# Mutating a minibinder against pilus assembly protein CpaE

The target was pilus assembly protein CpaE from Chloroflexota, possibly a single domain of it.

Target sequence: MIAPTLAKQLKEAGLVWDPQLHDFFMVPEPNLEDRVFVLADLQAYLELYQGRPVVTFHGTAEWALDYILQSEVIWMPTDAQLREILVGLVPGLVLRHTPPAGYTCTIRLAGQTVSFAADQASDAYGQALLHLMQTQQVDERVN

Starting binder: MEKYSKRSLAFYVLDLKNNSAYIVLLYKREDGEIVVYKLEDGEVIELKAEGEYKDFVDSLKRFFKRQLEKMQ

Backbone model:
Amino acid sequence: MIAPTLAKQLKEAGLVWDPQLHDFFMVPEPNLEDRVFVLADLQAYLELYQGRPVVTFHGTAEWALDYILQSEVIWMPTDAQLREILVGLVPGLVLRHTPPAGYTCTIRLAGQTVSFAADQASDAYGQALLHLMQTQQVDERVN
Amino acid sequence: MEKYSKRSLAFYVLDLKNNSAYIVLLYKREDGEIVVYKLEDGEVIELKAEGEYKDFVDSLKRFFKRQLEKMQ
């Protein structure tokens, strides 16, 4: 999973989240930062069953998608989501598993090869994307 | 109109610190009080803003209130 600090940096650099069901996000508040939330399309109801409280779910199309204040949350994109964004922005995208360093993401910029290493594939991809957003002034949109 | 479905918000939570996963339900009662429930392993438990859960519950309630205000 992408590092929370890297996800925050991507948002600050202008990464736009187009929320989809089952996307991950974090809430950047002191007592919520150590938990990962999953975007769900759930209408939940508290009911009594044999005198005990239970929660029932009556799926709806778009409740959570309509109610999340994106200014208050930070998208935590998956490695697949980050890869798809990078493929749309740069040529020469390569991810290699290279022991002992873990993963290396390589991209081509202006005829030069630039590499980003991390223990996790999502962090290698995330570092490459952050670099692009900070140096190339790319408008980033999530498909 | 205050609809039944607009009084609650549910999240799946991955709690990596405690290596657990659960659902959190927040809903606003008719008296305006926001109540937090945790669903884990088939049990529904009210999380009161007390002891070890105080800061977590207080923060969830504050977050939830802001989302509900967006609905209005």

All structures and binding outcomes here were predicted by a computer model, not measured.

## Step 1: p.Phe11Tyr, p.Leu16Ile, p.Gln67Glu and p.Lys70Leu

Together, p.Phe11Tyr, p.Leu16Ile, p.Gln67Glu and p.Lys70Leu left predicted binding unchanged. On the binder's first strand, Tyr11 still met target Phe25 and Phe37 but lost Ile68, while loop residue Ile16 only grazed target Val36. In the helix, Glu67 and Leu70 gave up their predecessors' hold on target Leu69. The starting design remained the template, the best design so far.

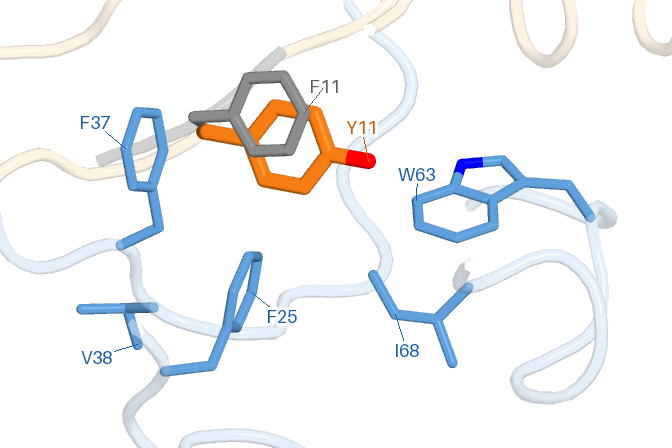
Binder mutation p.Phe11Tyr, old side chain gray and new one orange, with target residues including Phe25, Phe37 and Ile68 in blue. Here and below, any dashes link polar atoms that lie close in one sampled model; a bond that most other predictions lack is treated as absent in the text.

## Step 2: p.Met71Ala

With p.Met71Ala, predicted binding was about the same. Met71, at the end of the binder helix, had rested against target Trp63 and Tyr67, which the short alanine could not reach. Binder Leu68 picked up Tyr67, perhaps compensating. The template kept methionine.

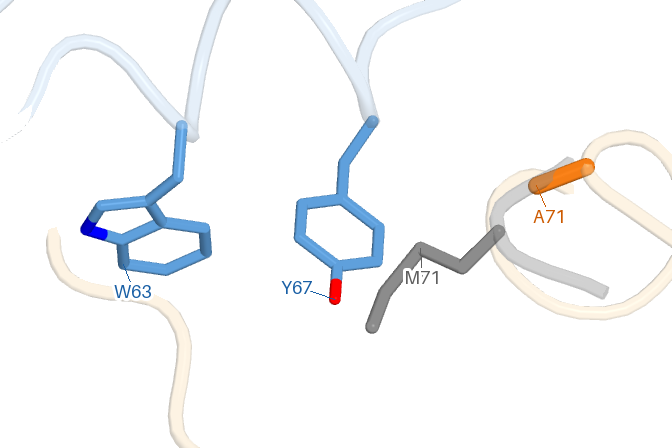
Binder mutation p.Met71Ala beside target Trp63 and Tyr67.

## Step 3: p.Lys6Arg and p.Tyr22Trp

The pair p.Lys6Arg and p.Tyr22Trp was computed to be neutral and was not kept. Binder Arg6, in a loop, only brushed target Tyr45 and Leu46. On the second strand, tryptophan made as little contact with target Arg35 as tyrosine had, so both positions appeared peripheral.

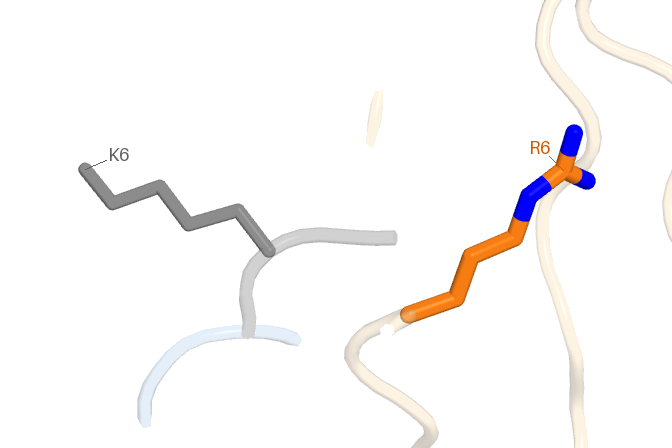
Binder mutation p.Lys6Arg, with the old binder overlaid on the new pose and no target residue near enough to draw.

## Step 4: p.Gln67Leu

The mutation p.Gln67Leu improved predicted binding. In the binder helix, glutamine had hydrogen-bonded to target Glu72 and the backbone of Leu69. Leucine gave up those bonds, stayed against Leu69 and reached target Trp63. Covering this hydrophobic patch was probably worth more than polar bonds that must compete with water. This design became the template.

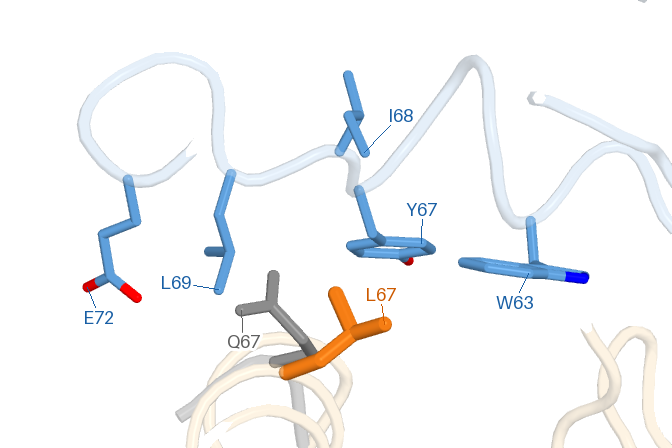
Binder mutation p.Gln67Leu among target Trp63, Tyr67, Ile68, Leu69 and Glu72.

## Step 5: p.Met1Leu and p.Tyr27Lys

After p.Met1Leu and p.Tyr27Lys, predicted binding was unchanged, as was the template. Binder Leu1 merely skimmed target Glu47. On the second strand, Lys27 lost the tyrosine's contact with target Leu46, suggesting that this particular contact was dispensable.

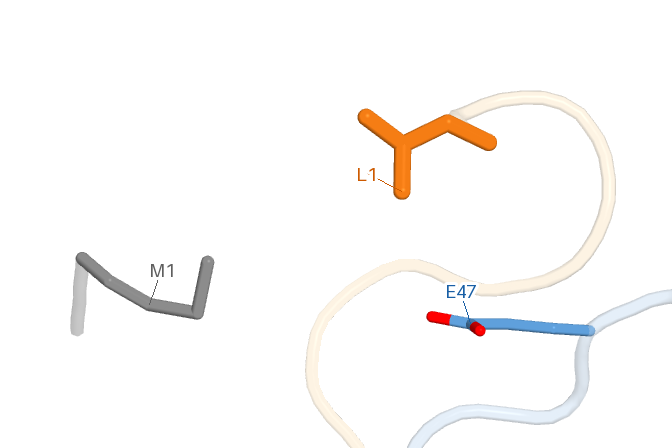
Binder mutation p.Met1Leu near target Glu47, with the old binder overlaid on the new pose.

## Step 6: p.Tyr27Phe and p.Ser59Asn

Combining p.Tyr27Phe with p.Ser59Asn greatly reduced predicted binding, and both were dropped. Binder Phe27 extended its contact from target Leu46 to Ala44 and Tyr45. In the helix, Asn59 bonded to the backbone of target Pro30 and touched Leu32, just as serine had. These contacts did not explain the loss.

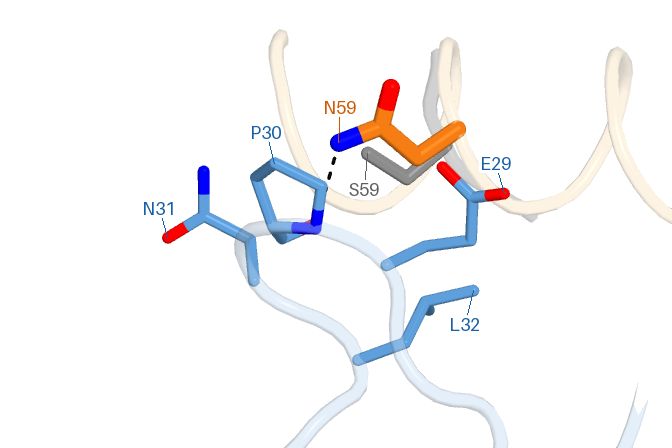
Binder mutation p.Ser59Asn beside target Glu29, Pro30, Asn31 and Leu32.

## Step 7: p.Glu2Ser, p.Tyr12Phe, p.Tyr27Phe and p.Leu67Gln

The set p.Glu2Ser, p.Tyr12Phe, p.Tyr27Phe and p.Leu67Gln was computed to be strongly unfavorable. The binder shifted, and its position 2 stayed off the interface. Phe12 kept the first strand's backbone bond to target Val38 but lost Leu42, Phe27 left target Leu46, and Gln67 lost target Trp63. Undoing step 4 plausibly contributed, though the other mutations may have mattered too. The template stood.

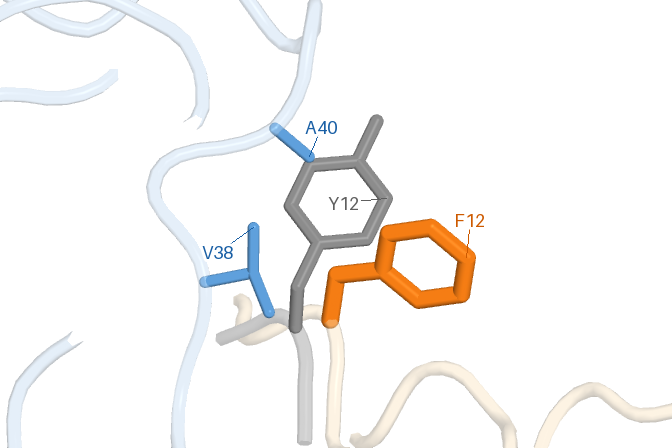
Binder mutation p.Tyr12Phe near target Val38 and Ala40, with the old binder overlaid on the new pose.

## Step 8: p.Leu60Phe

On its own, p.Leu60Phe left predicted binding essentially unchanged. Leucine in the binder helix had touched target Leu32 and Phe37, whereas phenylalanine touched only Phe37. The site seemed to tolerate a larger hydrophobic group without rewarding it, and leucine stayed.

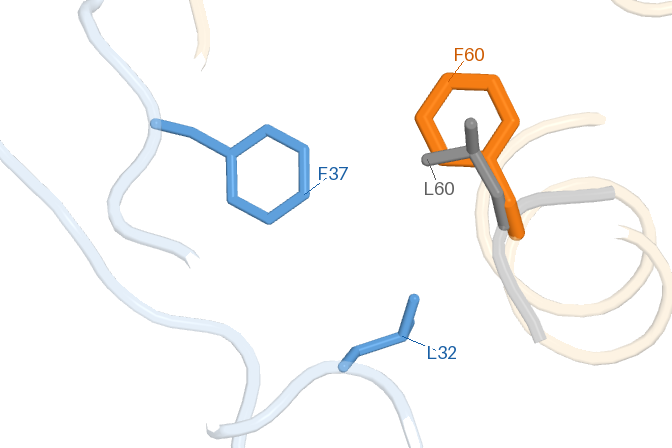
Binder mutation p.Leu60Phe with target Leu32 and Phe37.

## Step 9: p.Lys3His and p.Ser5Trp

Introducing p.Lys3His and p.Ser5Trp made no clear difference to predicted binding. Neither new residue in the binder's N-terminal loop held a lasting contact, and the serine's contact with target Tyr45 disappeared. The added rings apparently found nothing to cover, and neither was kept.

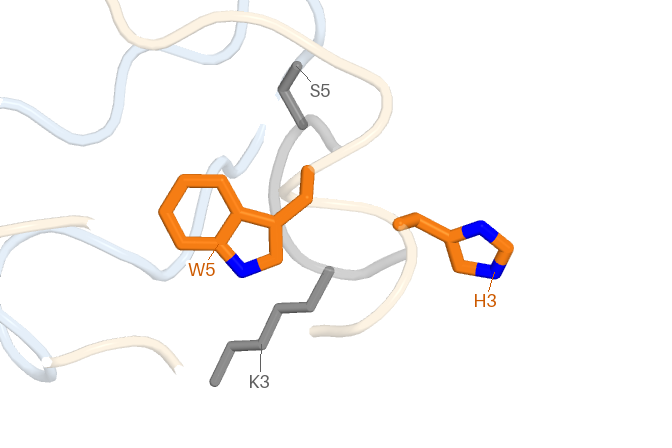
Binder mutations p.Ser5Trp and p.Lys3His, with the old binder overlaid on the new pose and no target residue near enough to draw.

## Step 10: p.Phe63Tyr

With p.Phe63Tyr, predicted binding was reduced. This ring on the binder helix still lay against target Val27 and Val73, and now also met Glu29. The added hydroxyl may have been costly to bury in a largely nonpolar site without a good hydrogen bond. The template kept phenylalanine.

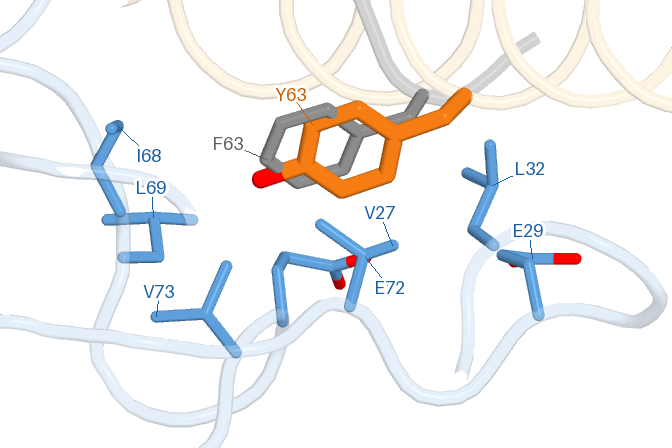
Binder mutation p.Phe63Tyr among target residues including Val27, Glu29 and Val73.

## Step 11: p.Leu14Val and p.Leu25Glu

The mutations p.Leu14Val and p.Leu25Glu were computed to be unfavorable and were discarded. On the binder's first strand, Val14 preserved the backbone bond to target Val36 but lost leucine's packing against Phe24, Val36 and Val38. On the second, Glu25 brought a charge beside nonpolar target Ala44 and Val55. Either change could have caused the decline.

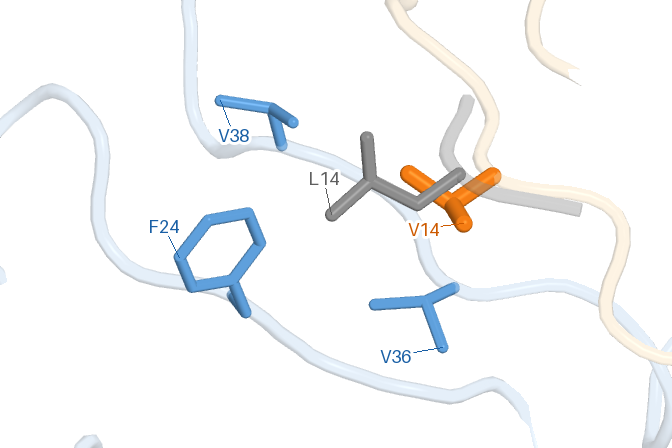
Binder mutation p.Leu14Val with target Phe24, Val36 and Val38.

## Step 12: p.Asp15Arg, p.Ser59Leu, p.Phe63Ile and p.Arg66Tyr

Applied together, p.Asp15Arg, p.Ser59Leu, p.Phe63Ile and p.Arg66Tyr sharply reduced predicted binding. The binder could not be placed reliably, so its new contacts were unknown. In the template, which was retained, Asp15 formed a salt bridge with target Arg35, and Arg66 with target Glu29 and Glu72. Binder Ser59 met target Pro30 and Leu32, and Phe63 covered target Val27 and Val73. Lost charge pairing was one plausible cause, disturbed helix packing another.

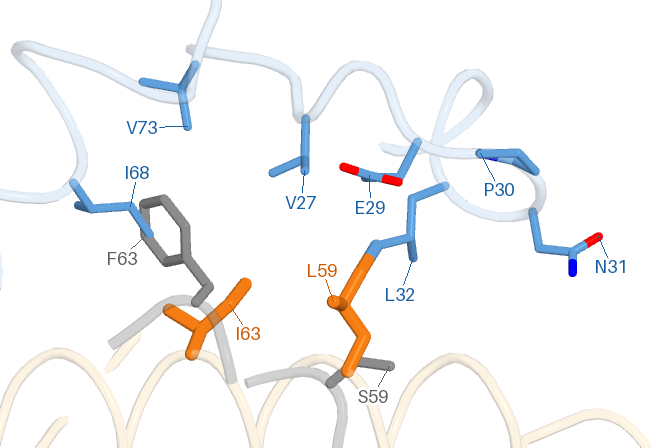
Binder mutations p.Phe63Ile and p.Ser59Leu with target residues including Val27, Pro30, Leu32 and Val73.

## Step 13: p.Ala10Pro and p.Glu52Lys

After p.Ala10Pro and p.Glu52Lys, predicted binding was improved. On the binder's first strand, Pro10 traded alanine's contact with target Leu42 for Gln43, Ala44 and Trp63, while nearby binder Ser8 and Tyr12 gained hydrogen bonds. Loop residue Lys52 had no lasting partner, although its charge might have suited the acidic target. Their effects could not be separated, and both entered the template.

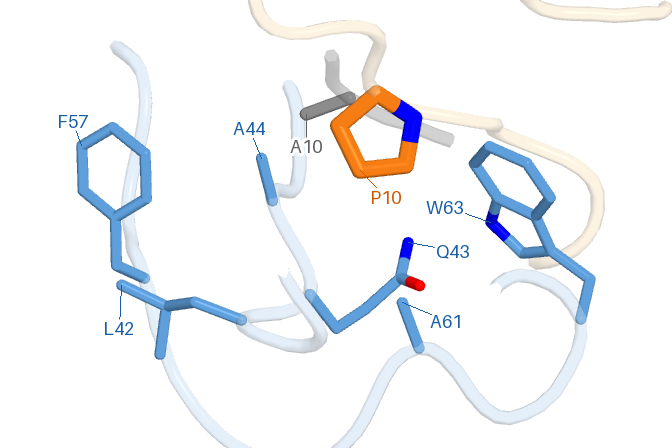
Binder mutation p.Ala10Pro with target residues including Leu42, Gln43, Ala44 and Trp63.

## Step 14: p.Pro10Ala, p.Lys28Pro, p.Tyr37Phe and p.Val44Leu

The set p.Pro10Ala, p.Lys28Pro, p.Tyr37Phe and p.Val44Leu was computed to be favorable and gave the new template. Binder Ala10, which has the amide hydrogen that proline lacks, formed a backbone bond with target Leu42. On the third and fourth strands, Phe37 still met target Leu46 and Leu44 still met target Pro53 and Val54, while loop residue Pro28 stayed clear. Binder Ser5 gained a backbone bond to target Leu46 and, with Tyr4, engaged target Glu47. Longer backbone pairing may have helped, but no single mutation could be credited.

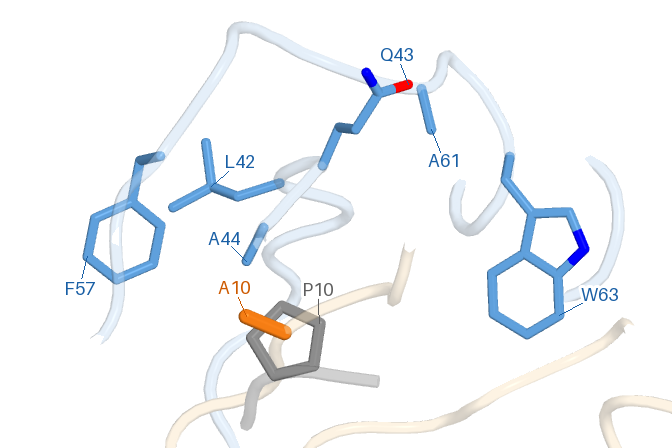
Binder mutation p.Pro10Ala with target residues including Leu42, Gln43, Ala44 and Trp63.

## Step 15: p.Phe56His and p.Leu60Phe

With p.Phe56His and p.Leu60Phe, predicted binding was greatly reduced, and the template stood. The binder shifted, and His56 in its helix lost target Leu32 despite gaining hydrogen bonds to Asn31 and Arg35. Phe60 kept leucine's contacts with target Leu32 and Phe37. Since p.Leu60Phe had been neutral on an earlier template, the more polar ring at 56 was the likelier cause.

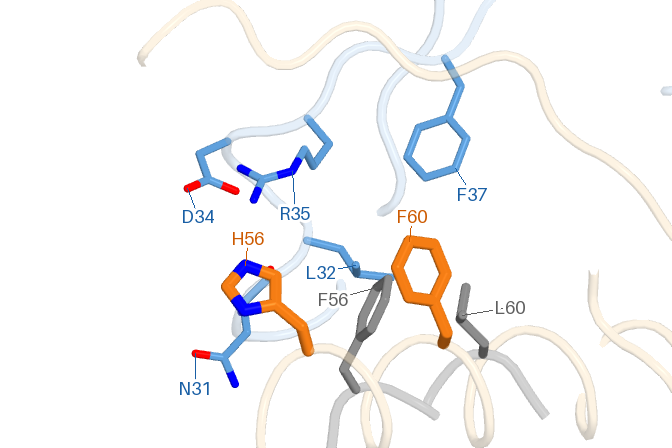
Binder mutations p.Phe56His and p.Leu60Phe near target Asn31, Leu32, Asp34, Arg35 and Phe37.

## Step 16: p.Leu25Asn and p.Phe37Tyr

Pairing p.Leu25Asn with p.Phe37Tyr reduced predicted binding, so neither was kept. Binder Asn25 lost target Leu46 and Val55 and only grazed Phe57, and binder Tyr37 also left Leu46. As in step 11, a polar residue at 25 accompanied a decline, suggesting that this face of the sheet needed to stay hydrophobic.

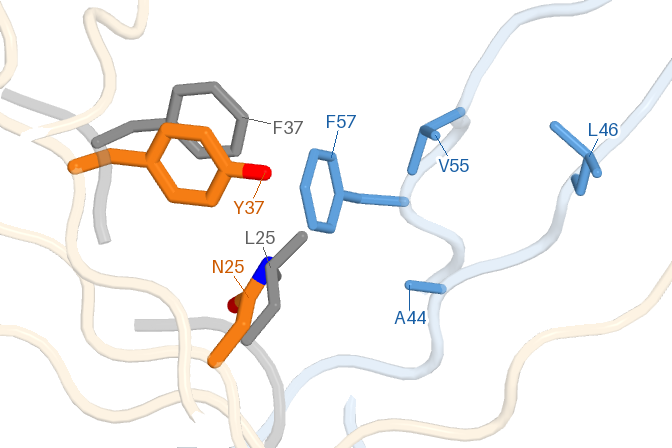
Binder mutations p.Leu25Asn and p.Phe37Tyr with target Ala44, Leu46, Val55 and Phe57.

## Step 17: p.Arg7Tyr

The single mutation p.Arg7Tyr improved predicted binding. In the loop before the binder's first strand, arginine had hydrogen-bonded to target Gln43 and leaned on Tyr45. Tyrosine lay against both, and binder Phe11 gained contact with target Asp41. A rigid ring probably fitted this surface better than a flexible, charged chain. Tyr7 joined the template.

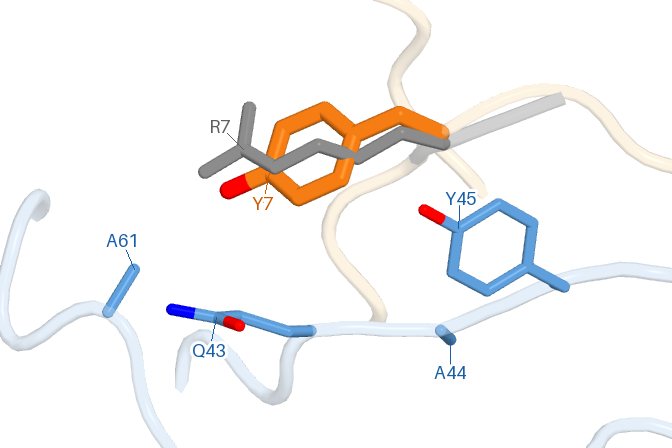
Binder mutation p.Arg7Tyr beside target Gln43, Ala44, Tyr45 and Ala61.

## Step 18: p.Phe56Ser and p.Arg66Asn

The pair p.Phe56Ser and p.Arg66Asn was computed to be highly unfavorable and was dropped. No dependable arrangement of the complex emerged. The binder helix had lost both the ring that covered target Leu32 and Arg35 and the charge that paired with target Glu29 and Glu72, and either may have been needed to seat it.

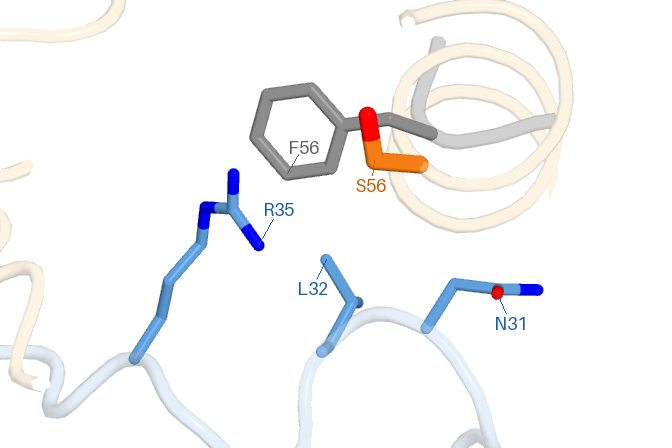
Binder mutation p.Phe56Ser with target Asn31, Leu32 and Arg35.

## Step 19: p.Lys3Glu and p.Leu68Val

Following p.Lys3Glu and p.Leu68Val, predicted binding was reduced, leaving the template as it was. Binder Glu3 lost lysine's contact with target Leu46, and neighboring Tyr4 came away from target Leu46, Glu47 and Leu48. Repulsion from Glu47 might have loosened the loop, although helix residue Val68 also lost a faint contact with target Trp63.

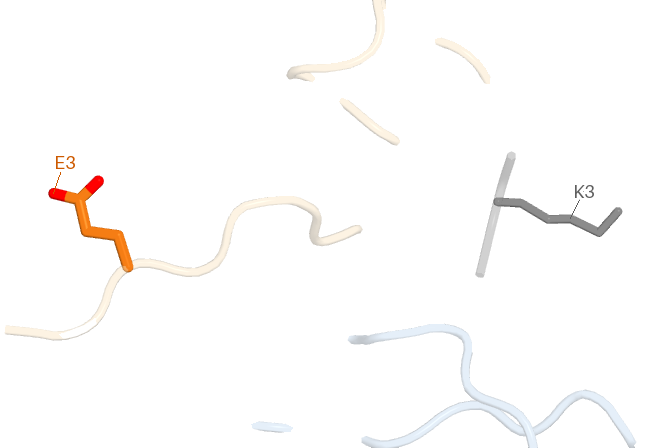
Binder mutation p.Lys3Glu, with the old binder overlaid on the new pose and no target residue near enough to draw.

## The resulting design and what the predictions favored

The best design came from step 17, with a confidently modelled interface and predicted binding greatly improved over the start. It carried p.Arg7Tyr, p.Lys28Pro, p.Tyr37Phe, p.Val44Leu, p.Glu52Lys and p.Gln67Leu.

Final binder: MEKYSKYSLAFYVLDLKNNSAYIVLLYPREDGEIVVFKLEDGELIELKAEGKYKDFVDSLKRFFKRLLEKMQ

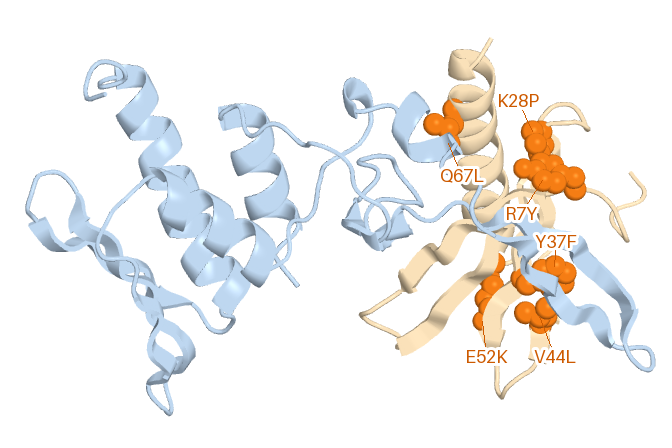
The whole final complex, with the target pale blue, the binder pale orange and side chains that differ from the start as orange spheres.

The predictions favored a binder that paired its backbone along the target, through binder residues 5, 8, 10, 12 and 14 opposite target Leu46, Ala44, Leu42, Val38 and Val36. Alongside this pairing, they favored tyrosine at binder position 7, against target Gln43 and Tyr45. Combined mutations also suggested keeping leucine at 14, hydrophobic residues at 25 and 37 over target Leu46, and aspartate at 15 facing target Arg35.

On the binder helix, the clearest preferences were phenylalanine at 63, against target Val27 and Val73, and leucine at 67, against target Trp63. Position 60 accepted leucine or phenylalanine when changed alone. Less directly, the predictions supported phenylalanine at 56, a small serine at 59, and arginine at 66 facing target Glu29 and Glu72.

They disfavored designs with more polar side chains at binder positions 25, 56 or 63, a shorter one at 14, or an acid at 3, although only the change at 63 was tested alone. New hydrogen bonds did not reliably make up for lost hydrophobic packing in the modelled complexes.